Researcher: The target is a KTSC domain-containing protein from Methanomicrobiales.

Target sequence: MNMVWDRHVSNGIRELGYDVETHTLAVVFPGKKTVLHAPVPYELYASLFHSYNPERVYRETIKDKIPVVTAR

Starting minibinder: MSRVARVFKKLARGFLTAQALVEARARGPGARRIRAELRRVVAEAREVARSPDVDEYAREYARKHGVDAEENAAVKRRQLRILARQLAILLRRS

Backbone model:
Amino acid sequence: MNMVWDRHVSNGIRELGYDVETHTLAVVFPGKKTVLHAPVPYELYASLFHSYNPERVYRETIKDKIPVVTAR
Amino acid sequence: MSRVARVFKKLARGFLTAQALVEARARGPGARRIRAELRRVVAEAREVARSPDVDEYAREYARKHGVDAEENAAVKRRQLRILARQLAILLRRS
Repeated sequence: MNMVWDRHVSNGIRELGYDVETHTLAVVFPGKKTVLHAPVPYELYASLFHSYNPERVYRETIKDKIPVVTAR
Repeated sequence: MSRVARVFKKLARGFLTAQALVEARARGPGARRIRAELRRVVAEAREVARSPDVDEYAREYARKHGVDAEENAAVKRRQLRILARQLAILLRRS
């Protein structure tokens, strides 16, 4: 896995990682909670990556819509 | 359109093109030409990330949205580097 990280996100999300090969999104929230989702299409990741309000985009388009997965 | 905005656009288009090459398992002179072009986009993005063009782009963005200009420049540099790295990874696998 080759996940590329943005560790300086704001507005309700601390870090955002994406693996372009597996389409796996990692979201790190305040309080060190990490959630993985797959498959997240690149366009959806990009909308989150560029958003002024990433927490809202995550909640509306990813949370409860794209399966949570476990890193093994 | 600013150089920075154009490079962000090239990266987005380049990623979709590279993804299509991987999915199609495309080979041959046309595919090699496209990969070479996309490697140049990666290089341009890394160059732009080091350039004053990012500072000017980030100042305009910061003025519009009421945020700190130097902090926003750091954000834009980081974004260019992240997107360039993602495209480079995908190209190596295509």

Modeller: Every structure and outcome here comes from computational prediction, not from measurement.

Researcher: Which better describes the binder with Arg78 to Ile: a stronger predicted binder than the starting design, or a weaker one?

Modeller: A weaker one, as predicted. Arg78, on the binder's fourth helix, forms a salt bridge with target Asp6 and rests against target His8. Ile keeps the His8 contact, and binder Ile82 picks up target Trp5, but an uncharged side chain cannot pair with Asp6, which probably explains the loss. The starting design remains the running best.

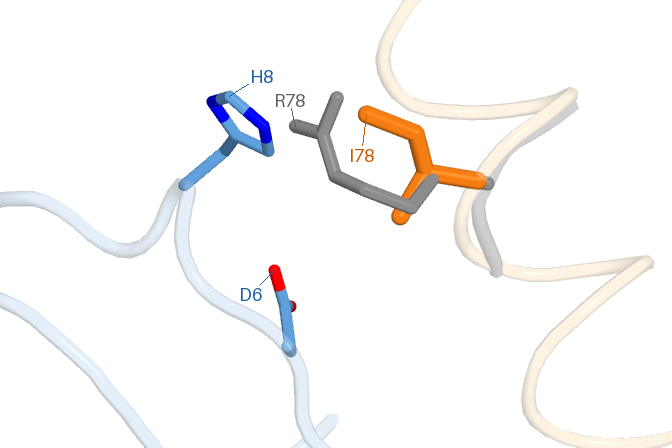
Arg78 to Ile beside target Asp6 and His8, with the old side chain gray, the new one orange and target residues blue. Each close-up shows one of several predicted models, with close polar atoms joined by dashes; the text counts only contacts that most of the models share.

Researcher: Is predicted binding gained or reduced with Ala12 to Asp?

Modeller: Gained, by a wide margin. Ala12, on the binder's first helix, has no consistent partner. Asp hydrogen-bonds to target Tyr42 and His50 and lies against Tyr42, so its carboxylate seems well suited to these two polar rings. Binder Leu16 also meets Tyr42, while binder Gln86 trades its packing against target Tyr45 for a hydrogen bond to the target backbone at Tyr18. This variant becomes the running best.

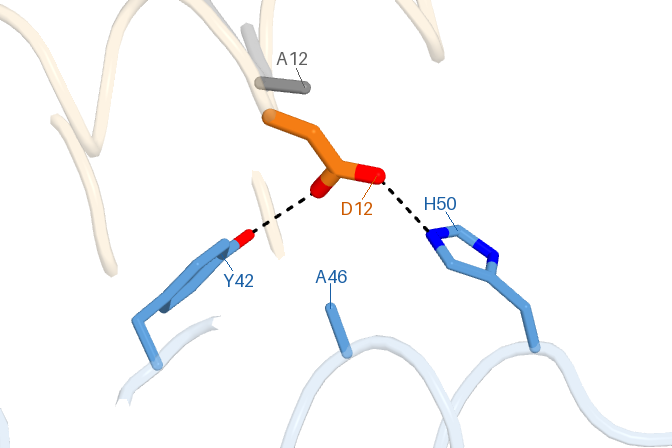
Ala12 to Asp, with target Tyr42, Ala46 and His50.

Researcher: Does the His65 to Phe variant bind more tightly or more loosely than the running best in the prediction?

Modeller: Far more loosely, as modelled. His65, on the binder's third helix, only grazes target Tyr52. With Phe, which lacks histidine's polar nitrogens, the binder cannot be placed reliably. So faint a contact does not explain so large a loss. His65 stays.

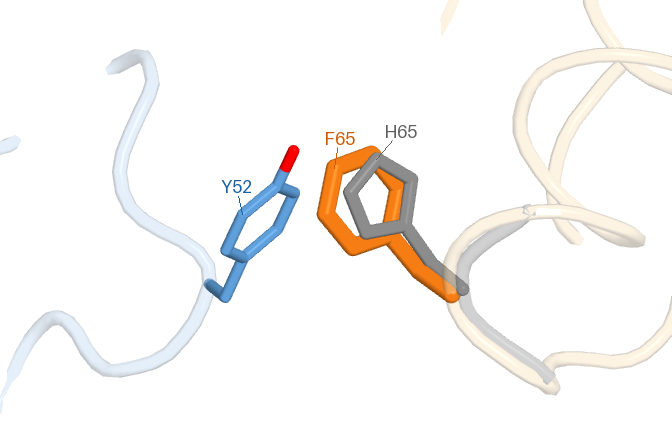
His65 to Phe near target Tyr52, with the variant laid onto the earlier design's pose.

Researcher: Does Ile82 to Val make a stronger predicted binder or a weaker one?

Modeller: A weaker one is predicted. Ile82, on the binder's fourth helix, sits against target Asp6 and Phe49, and Val keeps both. Binder Arg78 and Gln86 gain packing with target Asp6 and Tyr45 respectively, while binder Leu16 loses target Tyr42. Being one carbon smaller, Val may fill the space less well. Ile82 stays.

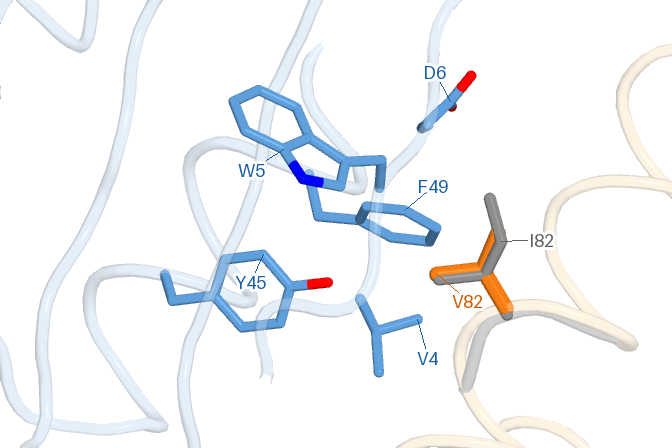
Ile82 to Val among target Val4, Trp5, Asp6, Tyr45 and Phe49.

Researcher: Is modelled binding gained or reduced with His65 to Phe and Gln86 to Lys together?

Modeller: Greatly reduced in the prediction. Gln86, on the binder's fourth helix, touches target Val4 and Val20 and hydrogen-bonds to target Tyr45 and the Tyr18 backbone. The variant has no dependable placement. Since the His65 swap was already very costly alone, this round cannot tell us what Lys does. Neither is kept.

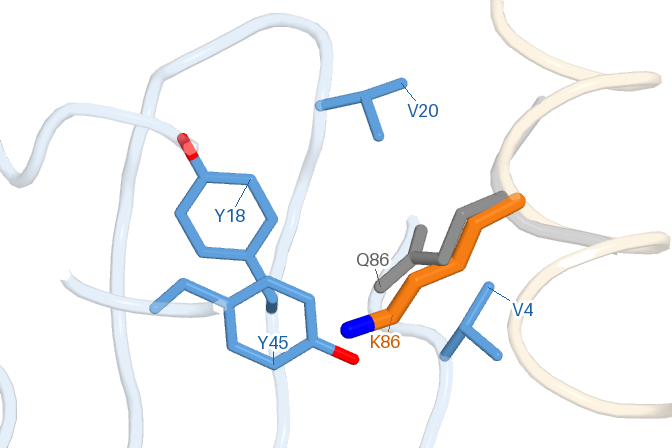
Gln86 to Lys, overlaid on the earlier design's pose, with target Val4, Tyr18, Val20 and Tyr45.

Researcher: With Leu83 to Tyr and Ile89 to Val, is binding expected to be tighter or looser?

Modeller: Much looser, as computed. Both lie on the binder's fourth helix. Leu83 rests on target Phe49, and Tyr keeps that contact while hydrogen-bonding to target Tyr42 and His50. However, binder Asp12 loses its His50 bond, and both it and binder Leu16 stop packing against Tyr42, so Tyr may compete for their partners. Meanwhile, Val89 gives up target Val20 and only brushes target Asn2. This round cannot divide the blame, and both swaps are dropped.

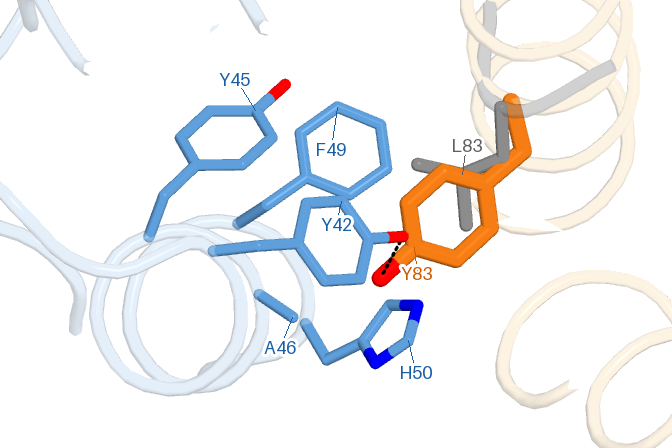
Leu83 to Tyr, with target Tyr42, Tyr45, Ala46, Phe49 and His50.

Researcher: Is the Phe8 to Ile variant a stronger or a weaker predicted binder?

Modeller: A weaker one, by prediction. Phe8, on the binder's first helix, lies against target His50, which Ile hardly reaches. A flat ring probably covers histidine better than a short, branched chain does. Phe8 stays.

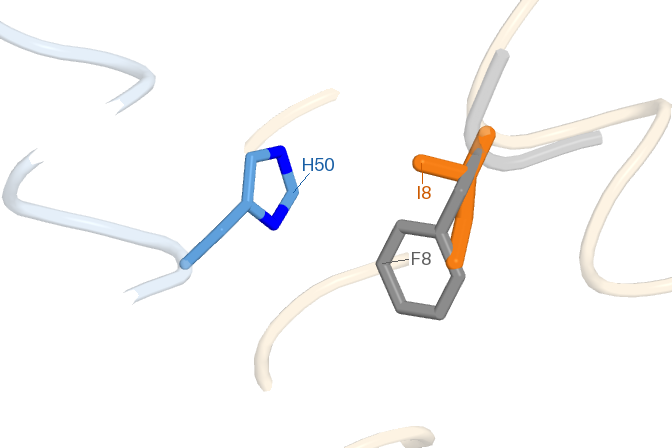
Phe8 to Ile beside target His50.

Researcher: Is computed binding gained or reduced with Arg78 to Thr?

Modeller: Sharply reduced. In the running best, binder Arg78 pairs with target Asp6, leans on target His8 and hydrogen-bonds to that residue's backbone. Thr merely skims Asp6, apparently lacking both the reach and the charge. Arg78 stays.

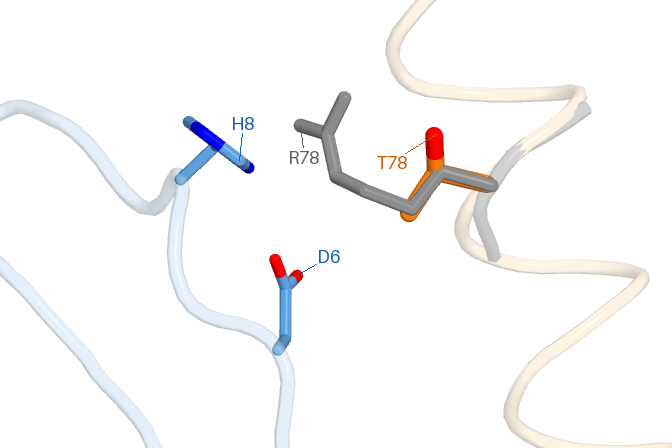
Arg78 to Thr, with target Asp6 and His8.

Researcher: Would Arg78 to Met with Ile89 to Val be predicted to bind more tightly or more loosely?

Modeller: Far more loosely, in the model. Met cannot replace the salt bridge to target Asp6, and Val shortens the side chain that meets target Val20. The predicted complex is too uncertain to show their new contacts, and neither swap is carried forward.

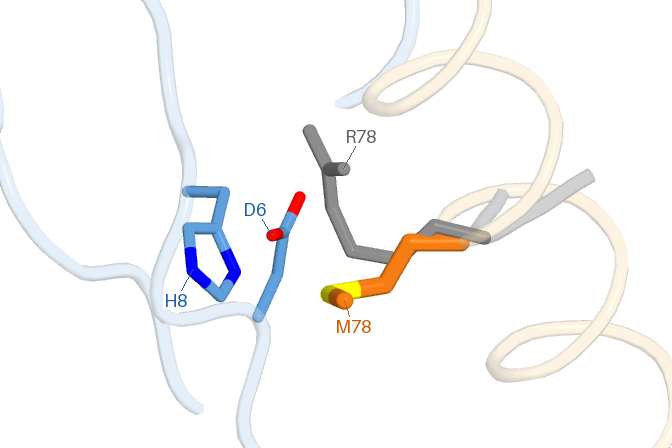
Arg78 to Met from the paired swap, with target Asp6 and His8.

Researcher: And Arg78 to Met alone: a stronger predicted binder, or a weaker one?

Modeller: A much weaker one is predicted, so this swap suffices for a large loss. Met makes only glancing contact with target Asp6 and loses target His8. A long, flexible chain seems inadequate without arginine's charged, hydrogen-bonding tip. The running best is unchanged.

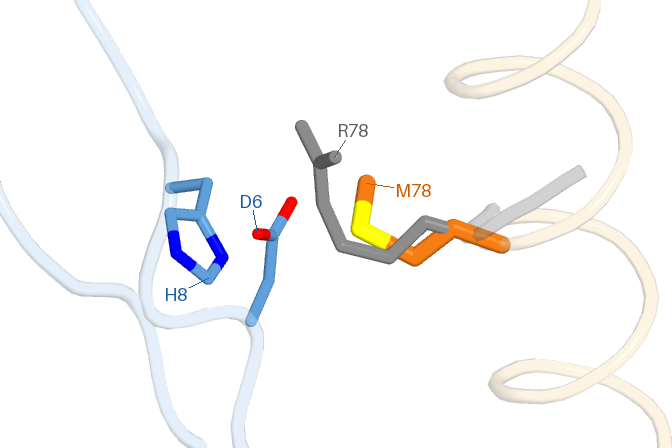
Arg78 to Met alone, with target Asp6 and His8.

Researcher: Is predicted binding gained or reduced with Leu83 to Glu?

Modeller: Heavily reduced. Binder Leu83 offers a nonpolar surface to target Phe49, and with Glu no trustworthy arrangement emerges. Burying a negative charge against that ring is plausibly costly. Leu83 stays.

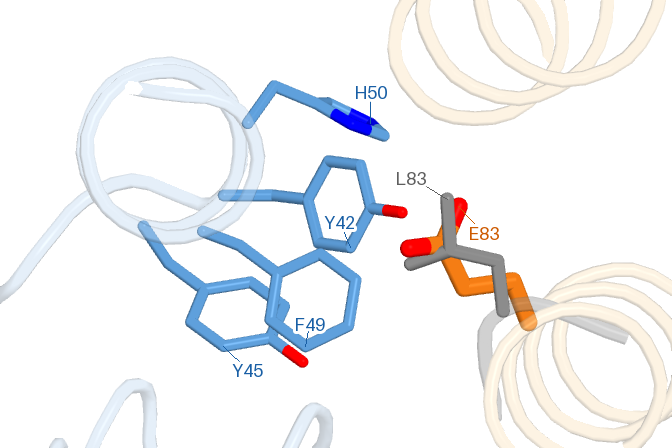
Leu83 to Glu, with target Tyr42, Tyr45, Phe49 and His50.

Researcher: Is the Ile82 to Thr variant expected to bind more tightly or more loosely?

Modeller: Much more loosely, as predicted. Binder Ile82 contacts target Asp6 and Phe49, whereas the Thr variant's placement is uncertain. Thr resembles Val in shape but carries a hydroxyl, and it fares worse, suggesting that both bulk and nonpolar character matter here. Ile82 stays.

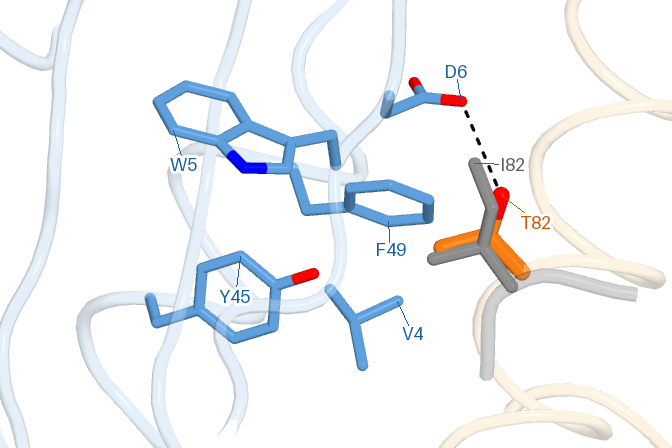
Ile82 to Thr among target Val4, Trp5, Asp6, Tyr45 and Phe49.

Researcher: Which describes Ile89 to Val alone: stronger or weaker predicted binding?

Modeller: Weaker, as computed. Both side chains touch target Val20, so the contacts do not explain the drop, though Val may fit less snugly. The loss is smaller than when it was paired with Leu83 to Tyr, which suggests that Tyr added harm of its own. Ile89 stays.

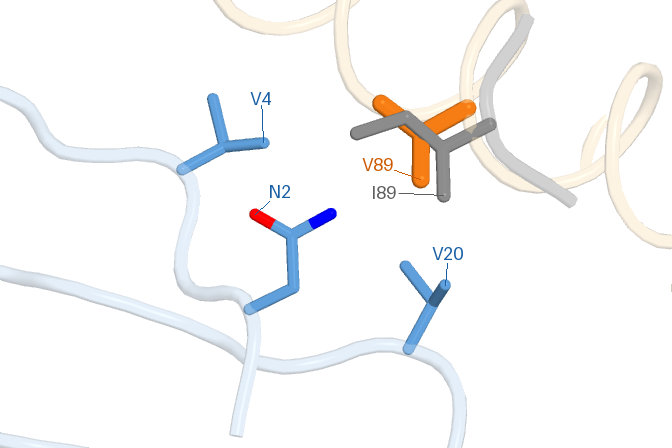
Ile89 to Val, with target Asn2, Val4 and Val20.

Researcher: Is modelled binding gained or reduced with Arg78 to Thr plus Arg85 to Trp?

Modeller: Greatly reduced. On the binder's fourth helix, Arg78 holds target Asp6 and His8, and Arg85 lies along target Val4. The variant cannot be positioned with confidence. Thr78 alone was already very damaging, so we learn only that Trp does not rescue it. Both are dropped.

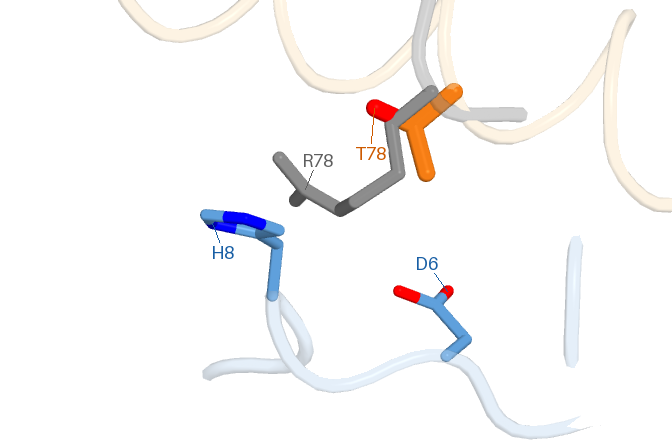
Arg78 to Thr from the paired swap, with target Asp6 and His8.

Researcher: Does Arg78 to Tyr tighten or loosen predicted binding?

Modeller: It loosens it greatly, in the prediction. No reliable complex shows what replaces arginine's contacts with target Asp6 and His8. Tyr is large and can hydrogen-bond, but like Ile, Thr and Met it is neutral, which again points to the salt bridge. Arg78 stays.

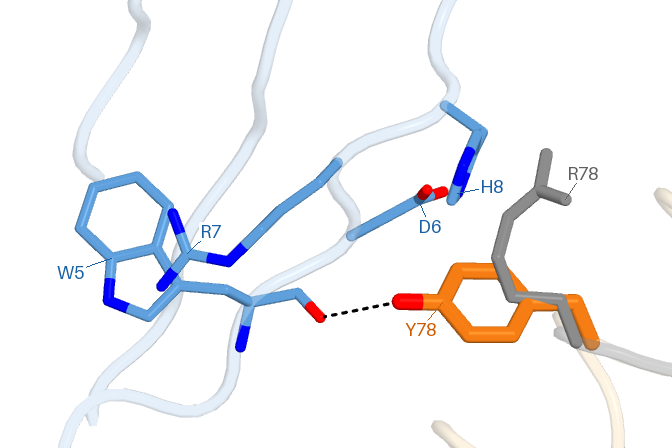
Arg78 to Tyr, with target Trp5, Asp6, Arg7 and His8.

Researcher: Does Phe8 to Leu give a stronger or a weaker predicted binder?

Modeller: A weaker one, as modelled. Leu fails to maintain the contact Phe makes with target His50, and binder Leu16 loses target Tyr42. With Ile also falling short, being hydrophobic appears insufficient here. Phe8 stays.

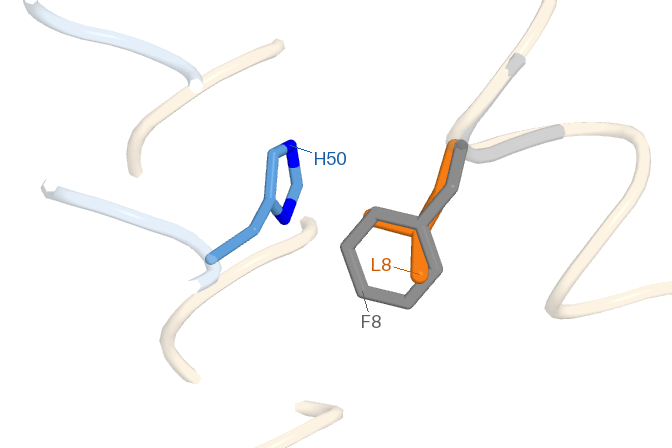
Phe8 to Leu beside target His50.

Researcher: Is predicted binding gained or reduced with Val75 to Arg?

Modeller: Gained. Val75, on the binder's fourth helix, makes no lasting contact. Arg reaches a target loop, hydrogen-bonding to the backbone of Ser51 and lying against Tyr52, while binder Asn72 gains a hydrogen bond to that same tyrosine. Arginine's length and polar tip probably bridge a gap that Val cannot. This becomes the running best, with Asp12 retained.

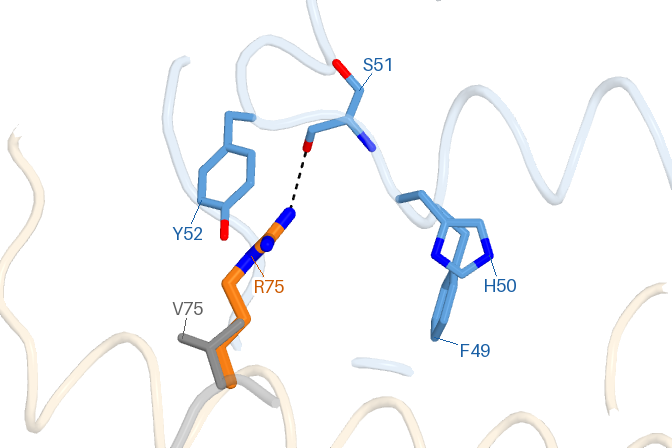
Val75 to Arg, with target Phe49, His50, Ser51 and Tyr52.

Researcher: With Phe15 to Ile and Tyr61 to Glu, is the binder expected to hold more tightly or more loosely?

Modeller: More tightly, by prediction. On the binder's first helix, Phe15 touches target Val20 and Tyr42, and Ile keeps only Tyr42. On its third helix, Tyr61 rests on target Tyr52, which Glu scarcely meets.

The new contacts lie elsewhere: binder Asp12 settles against target His50, binder Gln19 hydrogen-bonds to the target's Val20 backbone, and binder His65 lies against Tyr52. Binder Gln86 loses its bond to target Tyr45, and binder Arg93 its packing with target Glu21. Smaller side chains may let the helices settle differently, but neither swap can be credited alone. Both join the running best.

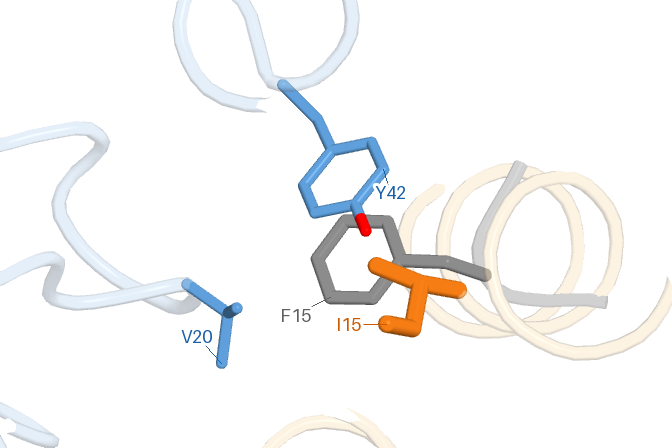
Phe15 to Ile, with target Val20 and Tyr42.

Researcher: Which design is best overall?

Modeller: The one combining Ala12 to Asp, Phe15 to Ile, Tyr61 to Glu and Val75 to Arg. It is predicted to bind far better than the start, with a confidently modelled interface.

Its sequence: MSRVARVFKKLDRGILTAQALVEARARGPGARRIRAELRRVVAEAREVARSPDVDEYAREEARKHGVDAEENAARKRRQLRILARQLAILLRRS

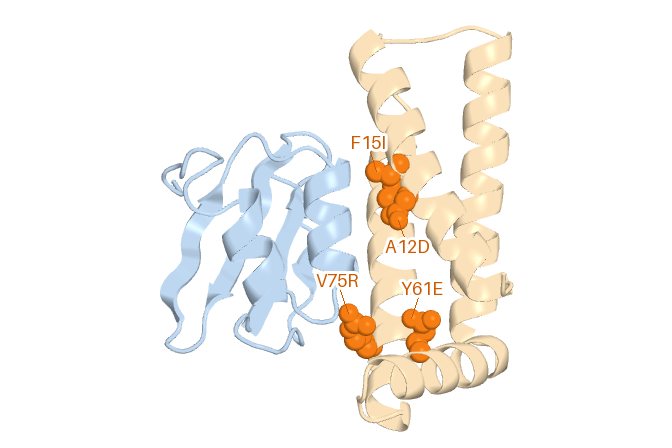
The whole final complex, with the target pale blue, the binder pale orange and side chains that differ from the start as orange spheres.

Researcher: What does this target want from a binder?

Modeller: On the binder's fourth helix, the predictions favor Arg78 to pair with target Asp6, nonpolar Ile82 and Leu83 against target Phe49, Ile89 against target Val20, and a long hydrogen-bond donor, Arg75, reaching target Ser51 and Tyr52. On the first helix, they favor aromatic Phe8 against target His50 and an acceptor, Asp12, for target Tyr42 and His50. Binder Ile15 and Glu61 are supported only as a pair.

They disfavor neutral replacements at binder position 78, shorter chains at 82 or 89, a hydroxyl at 82, aliphatic chains at 8 and Phe at 65. At 83 they argue against a negative charge, and probably against a large polar ring that competes for the partners of binder Asp12.